The target is the archaeal large ribosomal subunit protein uL14.

Target sequence: MAKKARKGGHIMKGFPSRSLPKNSFVKVVDNSGAKEIKIIAVKGHVTTKKRMPAARVGDMVWGSITAGDVKIKGTVLNGVVVRAKKEYRRANGWHVQFESNGIILINADGTPKGTIIKGPVAREAIEFFPEIGKIAKSVV

Starting binder sequence: SAEEGLRALIAFVDKNADPKYIEVWLDILFDLLDQIPDEELADRYYNEFYAAFTKGQERRRNQ

Every structure and outcome here is a model's prediction, and none has been tested by experiment.

## Step 1: L26W and R61N

We began with two edits to the binder. L26, in helix 2, lay against the target's A41 and W62, while R61, in helix 3, touched target T75 and hydrogen-bonded to the backbone of K71. Due to L26W and R61N, the predicted interaction was undermined, and the starting design remained the running best. The variant had no reliable placement on the target. Tryptophan may have been too bulky, or asparagine too short, but the effects could not be separated.

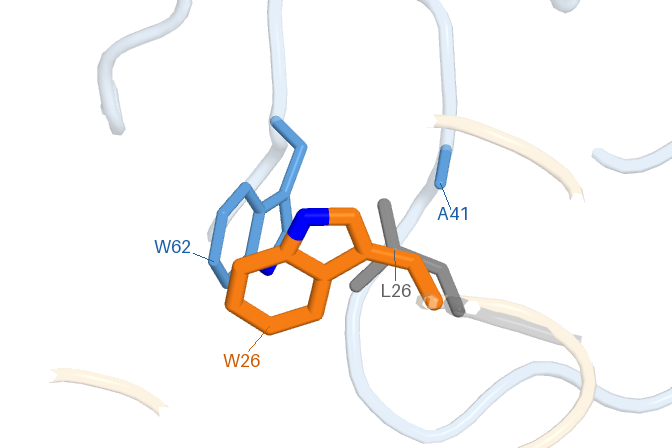
L26W beside target A41 and W62, with the old side chain in gray, the new one in orange and target residues in blue. The close-ups each come from a single predicted structure, whose polar contacts are dashed; some don't hold up in repeat predictions, and the text doesn't count them.

## Step 2: N47W and T54E

The binder's N47 and T54, both in helix 3, had no consistent contact with the target. Against the running best, N47W and T54E were predicted to make a far better binder, and both were carried forward.

W47 settled onto target M60, I106, A108 and G110, and E54 reached A108. Elsewhere, contacts rearranged, including a new salt bridge from binder D43 to target K43. The broad indole ring plausibly covered an unused nonpolar patch, though this step alone could not divide the credit.

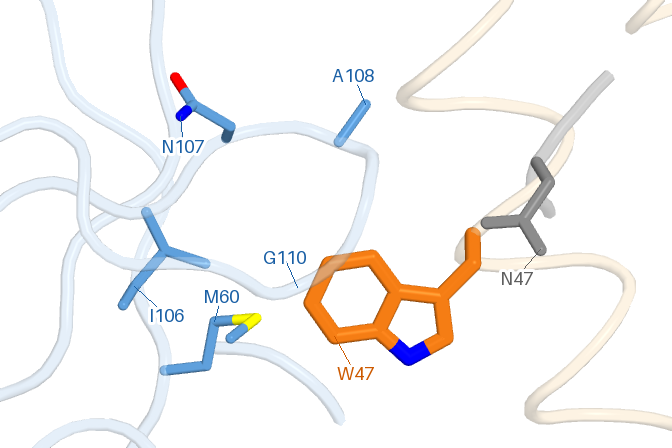
N47W with target M60, I106, N107, A108 and G110.

## Step 3: W25Y

W25, in the binder's helix 2, made no lasting contact with the target. W25Y appeared to improve predicted binding and joined the running best. The tyrosine made no lasting contact either, so the contacts did not explain the gain.

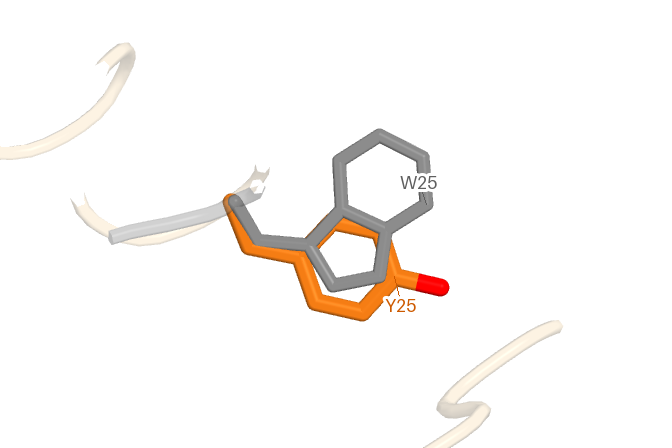
W25Y, with no target residue near enough to be drawn.

## Step 4: N16G and Y50V

Let's talk about N16G and Y50V. The binder's N16, in helix 1, had no regular target partner. Y50, in helix 3, touched target W62, L77, N78, N107 and A108 and hydrogen-bonded to the backbone of N78 and I106. The pair hurt predicted binding badly and was dropped.

V50 kept only W62 and A108, and binder Q57 and R61 lost their backbone hydrogen bonds to the target. Valine may have filled too little space, or glycine may have loosened helix 1.

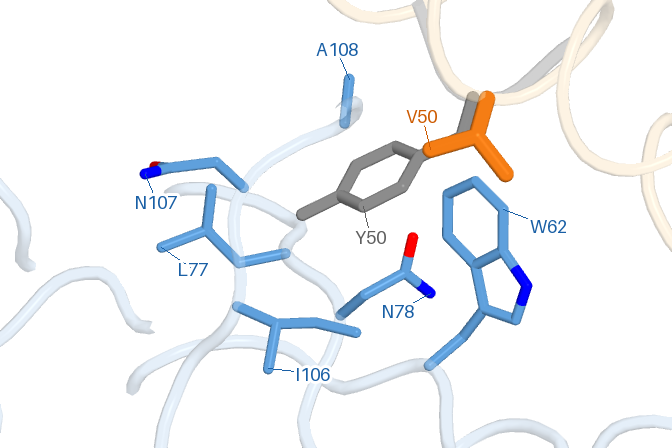
Y50V with target W62, L77, N78, I106, N107 and A108.

## Step 5: Y50I

The next change was Y50I alone, replacing that same tyrosine between target W62 and N78. The binder's predicted hold became tighter, and the edit was kept.

I50 touched W62 and A108, and the binder shifted. Its P19 met target V76, its D27 paired with R51, and its F30 reached K50, while D43 lost its salt bridge and Y46 gave up some contacts. The tyrosine's hydrogen bonds were evidently dispensable. Isoleucine had the same partners as valine, so the contrast with step 4 might reflect its extra carbon or the absence of N16G.

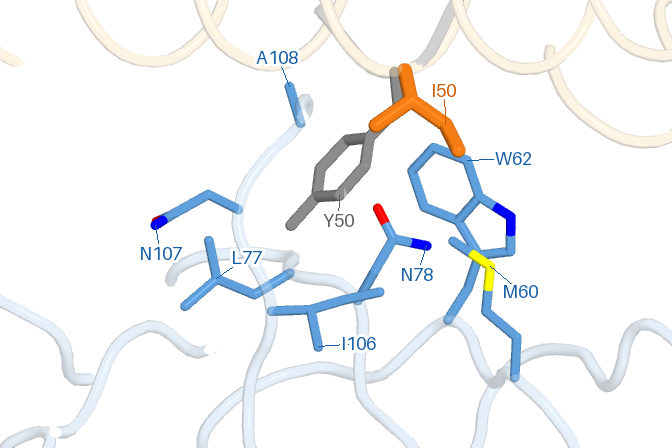
Y50I with target M60, W62, L77, N78, I106, N107 and A108.

## Step 6: E23K and Q57R

The binder's E23, in helix 2, formed a salt bridge with target K22 and touched I40. Q57, in helix 3, touched target T75 and hydrogen-bonded to the backbone of V76. The E23K and Q57R changes hurt predicted binding severely and were discarded.

No dependable bound arrangement emerged. Lysine facing a target lysine could have turned attraction into repulsion, and arginine might have fitted poorly at the strand; either could have been responsible.

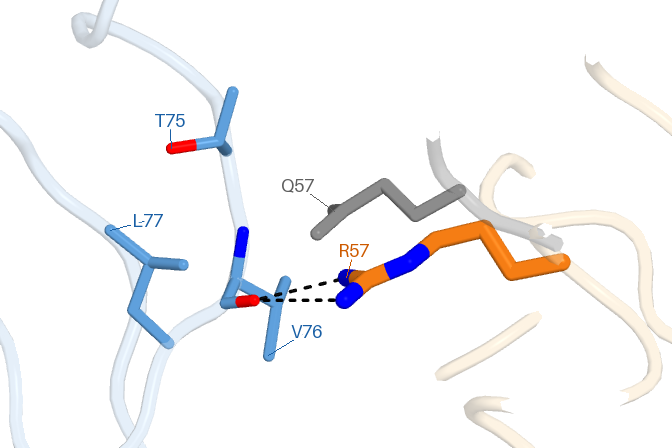
Q57R with target T75, V76 and L77.

## Step 7: F53Y

F53, in the binder's helix 3, rested on target W62 and V76. Due to F53Y, the modelled interaction was greatly undermined, so phenylalanine stayed.

The tyrosine only grazed those residues. The binder moved, regaining the D43 salt bridge but losing the contacts that P19, D27 and F30 had gained in step 5. The added hydroxyl probably had neither room nor a partner on this nonpolar surface.

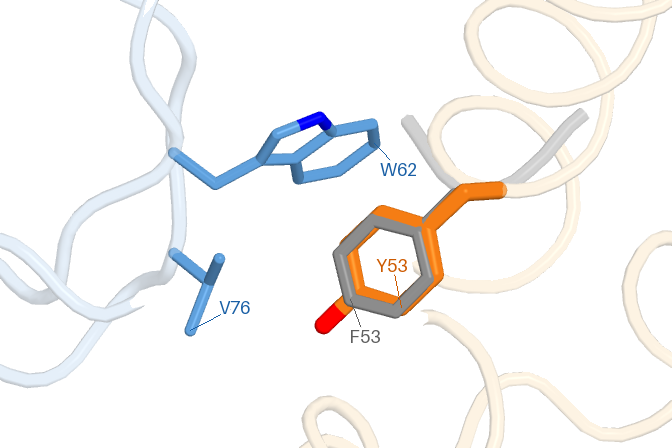
F53Y with target W62 and V76.

## Step 8: P19M

The binder's P19, in the loop before helix 2, sat against target V76. Compared with the running best, P19M was predicted to leave a much poorer binder, and it was set aside. The model could not place the variant with confidence. A long methionine may have crowded a spot that suited a compact residue.

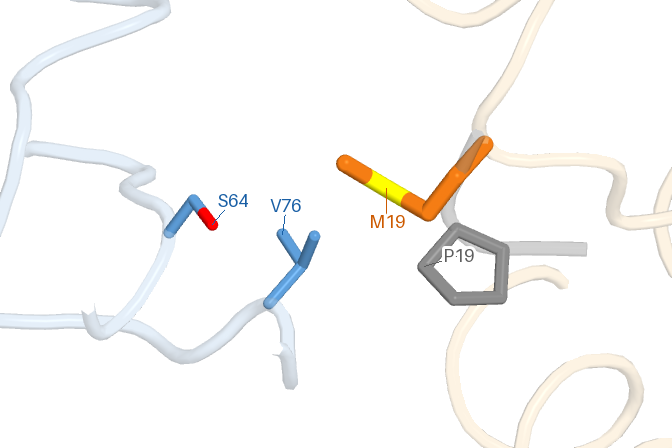
P19M with target S64 and V76.

## Step 9: L26Q and D34E

In the binder's helix 2, L26 now leaned on target W62, and D34 only brushed K49 and K50. L26Q and D34E appeared to impair predicted binding sharply, and neither was kept. There was no trustworthy pose to inspect. A polar amide replacing leucine seemed more suspect than a slightly longer acid, but this pair could not establish that.

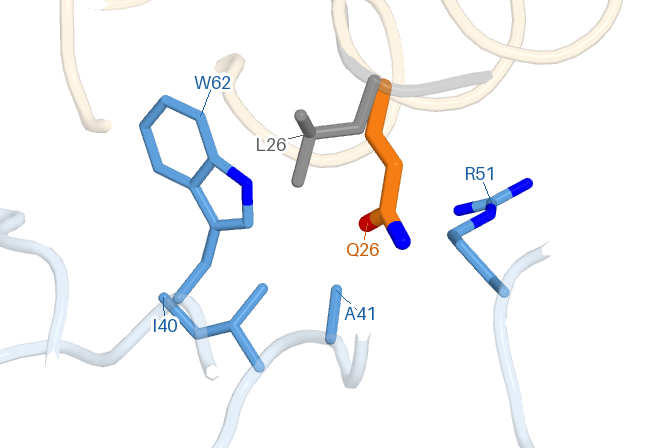
L26Q with target I40, A41, R51 and W62.

## Step 10: D27R

Let's talk about D27R, which reversed the charge of a helix 2 residue salt-bridged to target R51. It hardly changed predicted binding, and the running best kept D27.

R27 made only glancing contact with R51, and binder F30 lost target K50, while binder E54 gained a salt bridge to target K113. The original bridge may have contributed little, or the new one may have compensated.

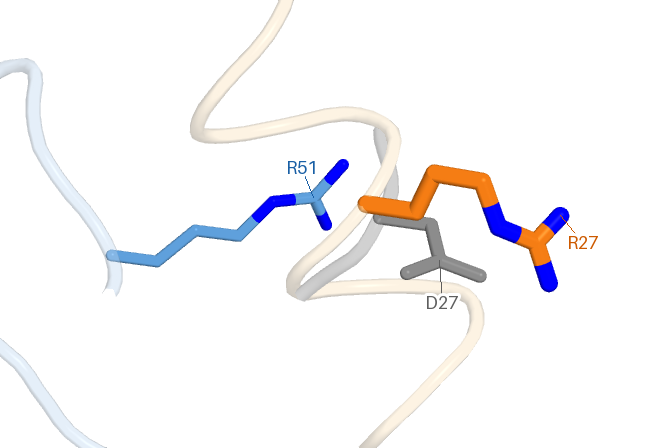
D27R with target R51.

## Step 11: Y46I

The change here was Y46I, in helix 3, where the binder's tyrosine lay against target K43 and M60 and hydrogen-bonded to W62. The predicted hold became far looser, and the edit was dropped. No convincing complex formed in the model. Isoleucine lacks both the flat ring and the hydroxyl, and either loss could have mattered.

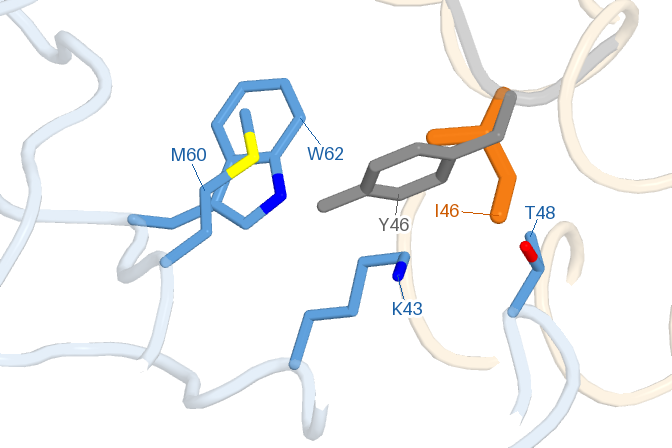
Y46I with target K43, T48, M60 and W62.

## Step 12: Y46L

Leucine was then tried in place of that tyrosine, with its contacts to target K43, M60 and W62. The Y46L change hurt predicted binding greatly, and Y46 stayed.

L46 merely skimmed target T47. The binder slid, its E23 trading target K22 for K38 and its I22 leaving I40. Leucine suits a helix better than isoleucine, so the shared problem was probably the missing tyrosine contacts.

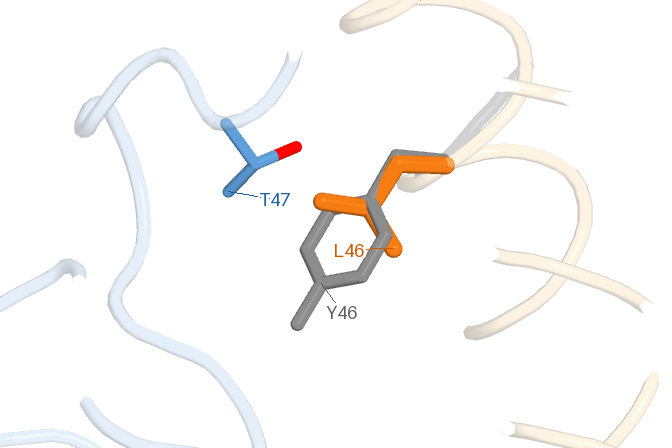
Y46L with target T47.

## Step 13: L26W and L33Q

Both edits fell in the binder's helix 2, where L26 contacted target W62 and L33 lightly touched T48 and K49. Due to L26W and L33Q, the computed interaction was badly undermined, and the running best stood.

As in step 1, a variant carrying W26 could not be docked reliably. That suggested crowding near target W62, although L26W was never tried alone.

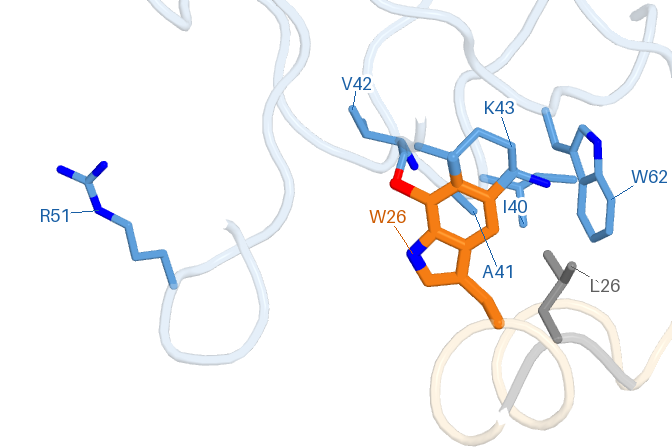
L26W with target I40, A41, V42, K43, R51 and W62.

## Step 14: W47N

W47N restored the binder's original asparagine where tryptophan covered target M60, A108 and G110. Against the running best, it was predicted to leave a far poorer binder, so W47 was retained.

N47 scarcely reached A108. With E54 still present, this reversal isolated the tryptophan's value and supported the idea that this patch favored a large nonpolar surface.

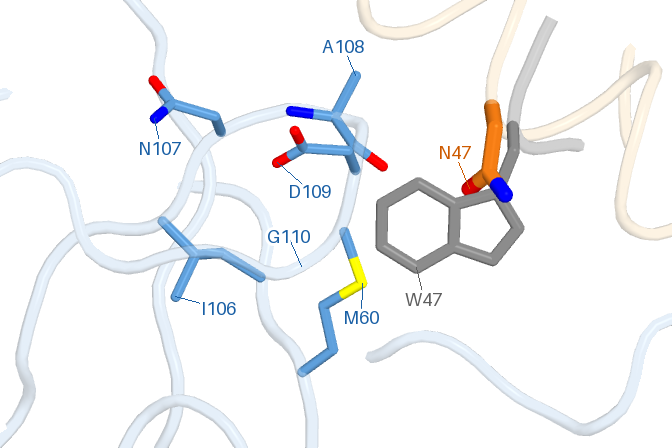
W47N with target M60, I106, N107, A108, D109 and G110.

## Step 15: L26Q

L26Q came next on its own, replacing the binder's leucine against target W62. It appeared to impair predicted binding heavily and was not adopted. Again the model found no credible pose, showing that D34E was not needed for the loss seen in step 9. Position 26 seemed to need a side chain both nonpolar and moderate in size.

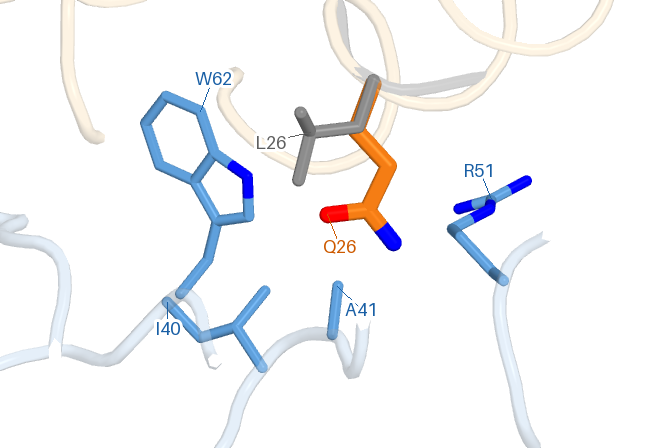
L26Q with target I40, A41, R51 and W62.

## Step 16: D27Q and Y46Q

Let's talk about D27Q and Y46Q. The binder's D27 paired with target R51, and its Y46 engaged K43, M60 and W62. Together the edits hurt predicted binding a great deal, and both were discarded.

Q27 had no stable partner, while Q46 hydrogen-bonded to the backbone of target V42. The binder shifted, and its E23 lost K22 and I40. Since position 27 had tolerated arginine and position 46 had tolerated no replacement, Y46Q was the likelier cause.

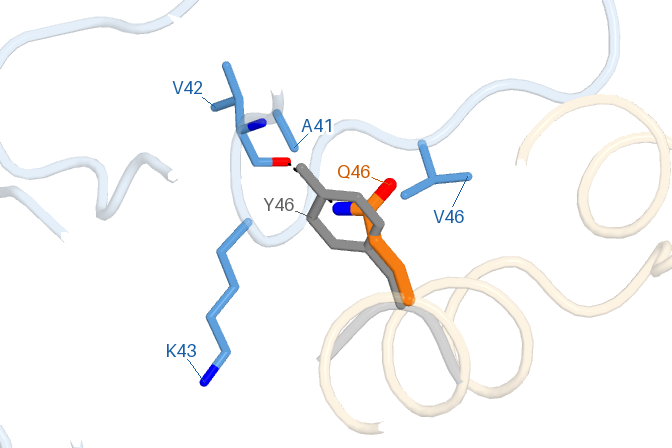
Y46Q with target A41, V42, K43 and V46.

## Step 17: E39S

The change was E39S, in the binder's helix 3, where glutamate hydrogen-bonded to target T47 and lay against K49 in a salt bridge. The predicted hold was neither clearly tighter nor looser, and E39 remained.

S39 just brushed target T48, and binder E54 gained a hydrogen bond to the backbone of target A108. Polar contacts with this loop may have been worth little because water competes for them.

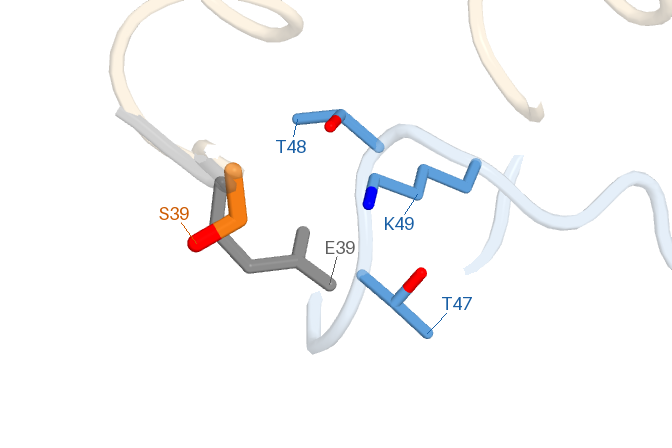
E39S with target T47, T48 and K49.

## Step 18: P19A

P19A replaced the binder's loop proline next to target V76. The change was roughly neutral for predicted binding, and the running best kept proline.

A19 still touched V76, although binder F30 lost target K50. Considered alongside methionine, alanine suggested that small size mattered more here than proline's rigid ring.

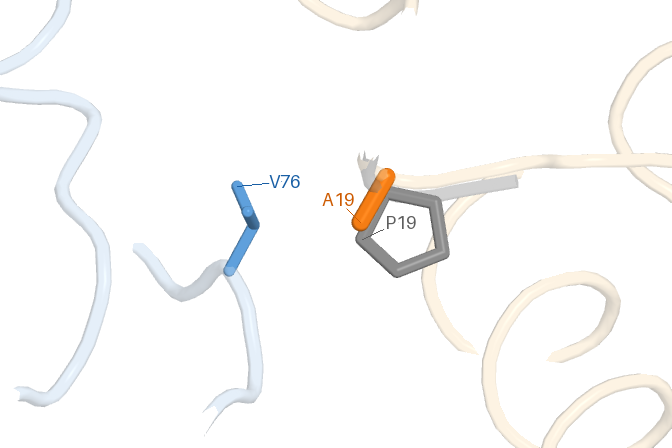
P19A with target V76.

## What the predictions favor

The best design overall came from step 5 and carried W25Y, N47W, Y50I and T54E. It was predicted to bind far better than the starting design, with a confidently modelled interface.

Final binder sequence: SAEEGLRALIAFVDKNADPKYIEVYLDILFDLLDQIPDEELADRYYWEFIAAFEKGQERRRNQ

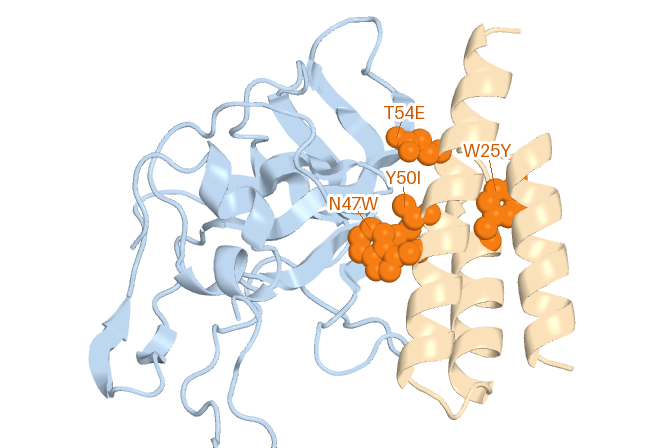
The final complex, with the target in pale blue, the binder in pale orange and side chains that differ from the start as orange spheres.

The predictions favor a closely fitted, mostly nonpolar face around the target's W62 and V76, built from binder helices 2 and 3. That means leucine at 26, phenylalanine at 53 and isoleucine at 50, supported by I22 and F49, which were never varied. They also favor tyrosine at 46, offering a ring to target K43 and M60 and a hydrogen bond to W62, and tryptophan at 47 over M60, A108 and G110. Binder position 19 seems best kept small, and tyrosine at 25 is preferred for reasons the contacts do not reveal.

Around this core, the salt bridges from binder D27 and E39 look replaceable. E23, Q57 and R61 are prudent to keep, though each was changed only alongside another edit. The predictions argue against a polar or probably an oversized residue at 26, a hydroxyl on the ring at 53, a long side chain at 19, and giving up the aromatic residue at either 46 or 47.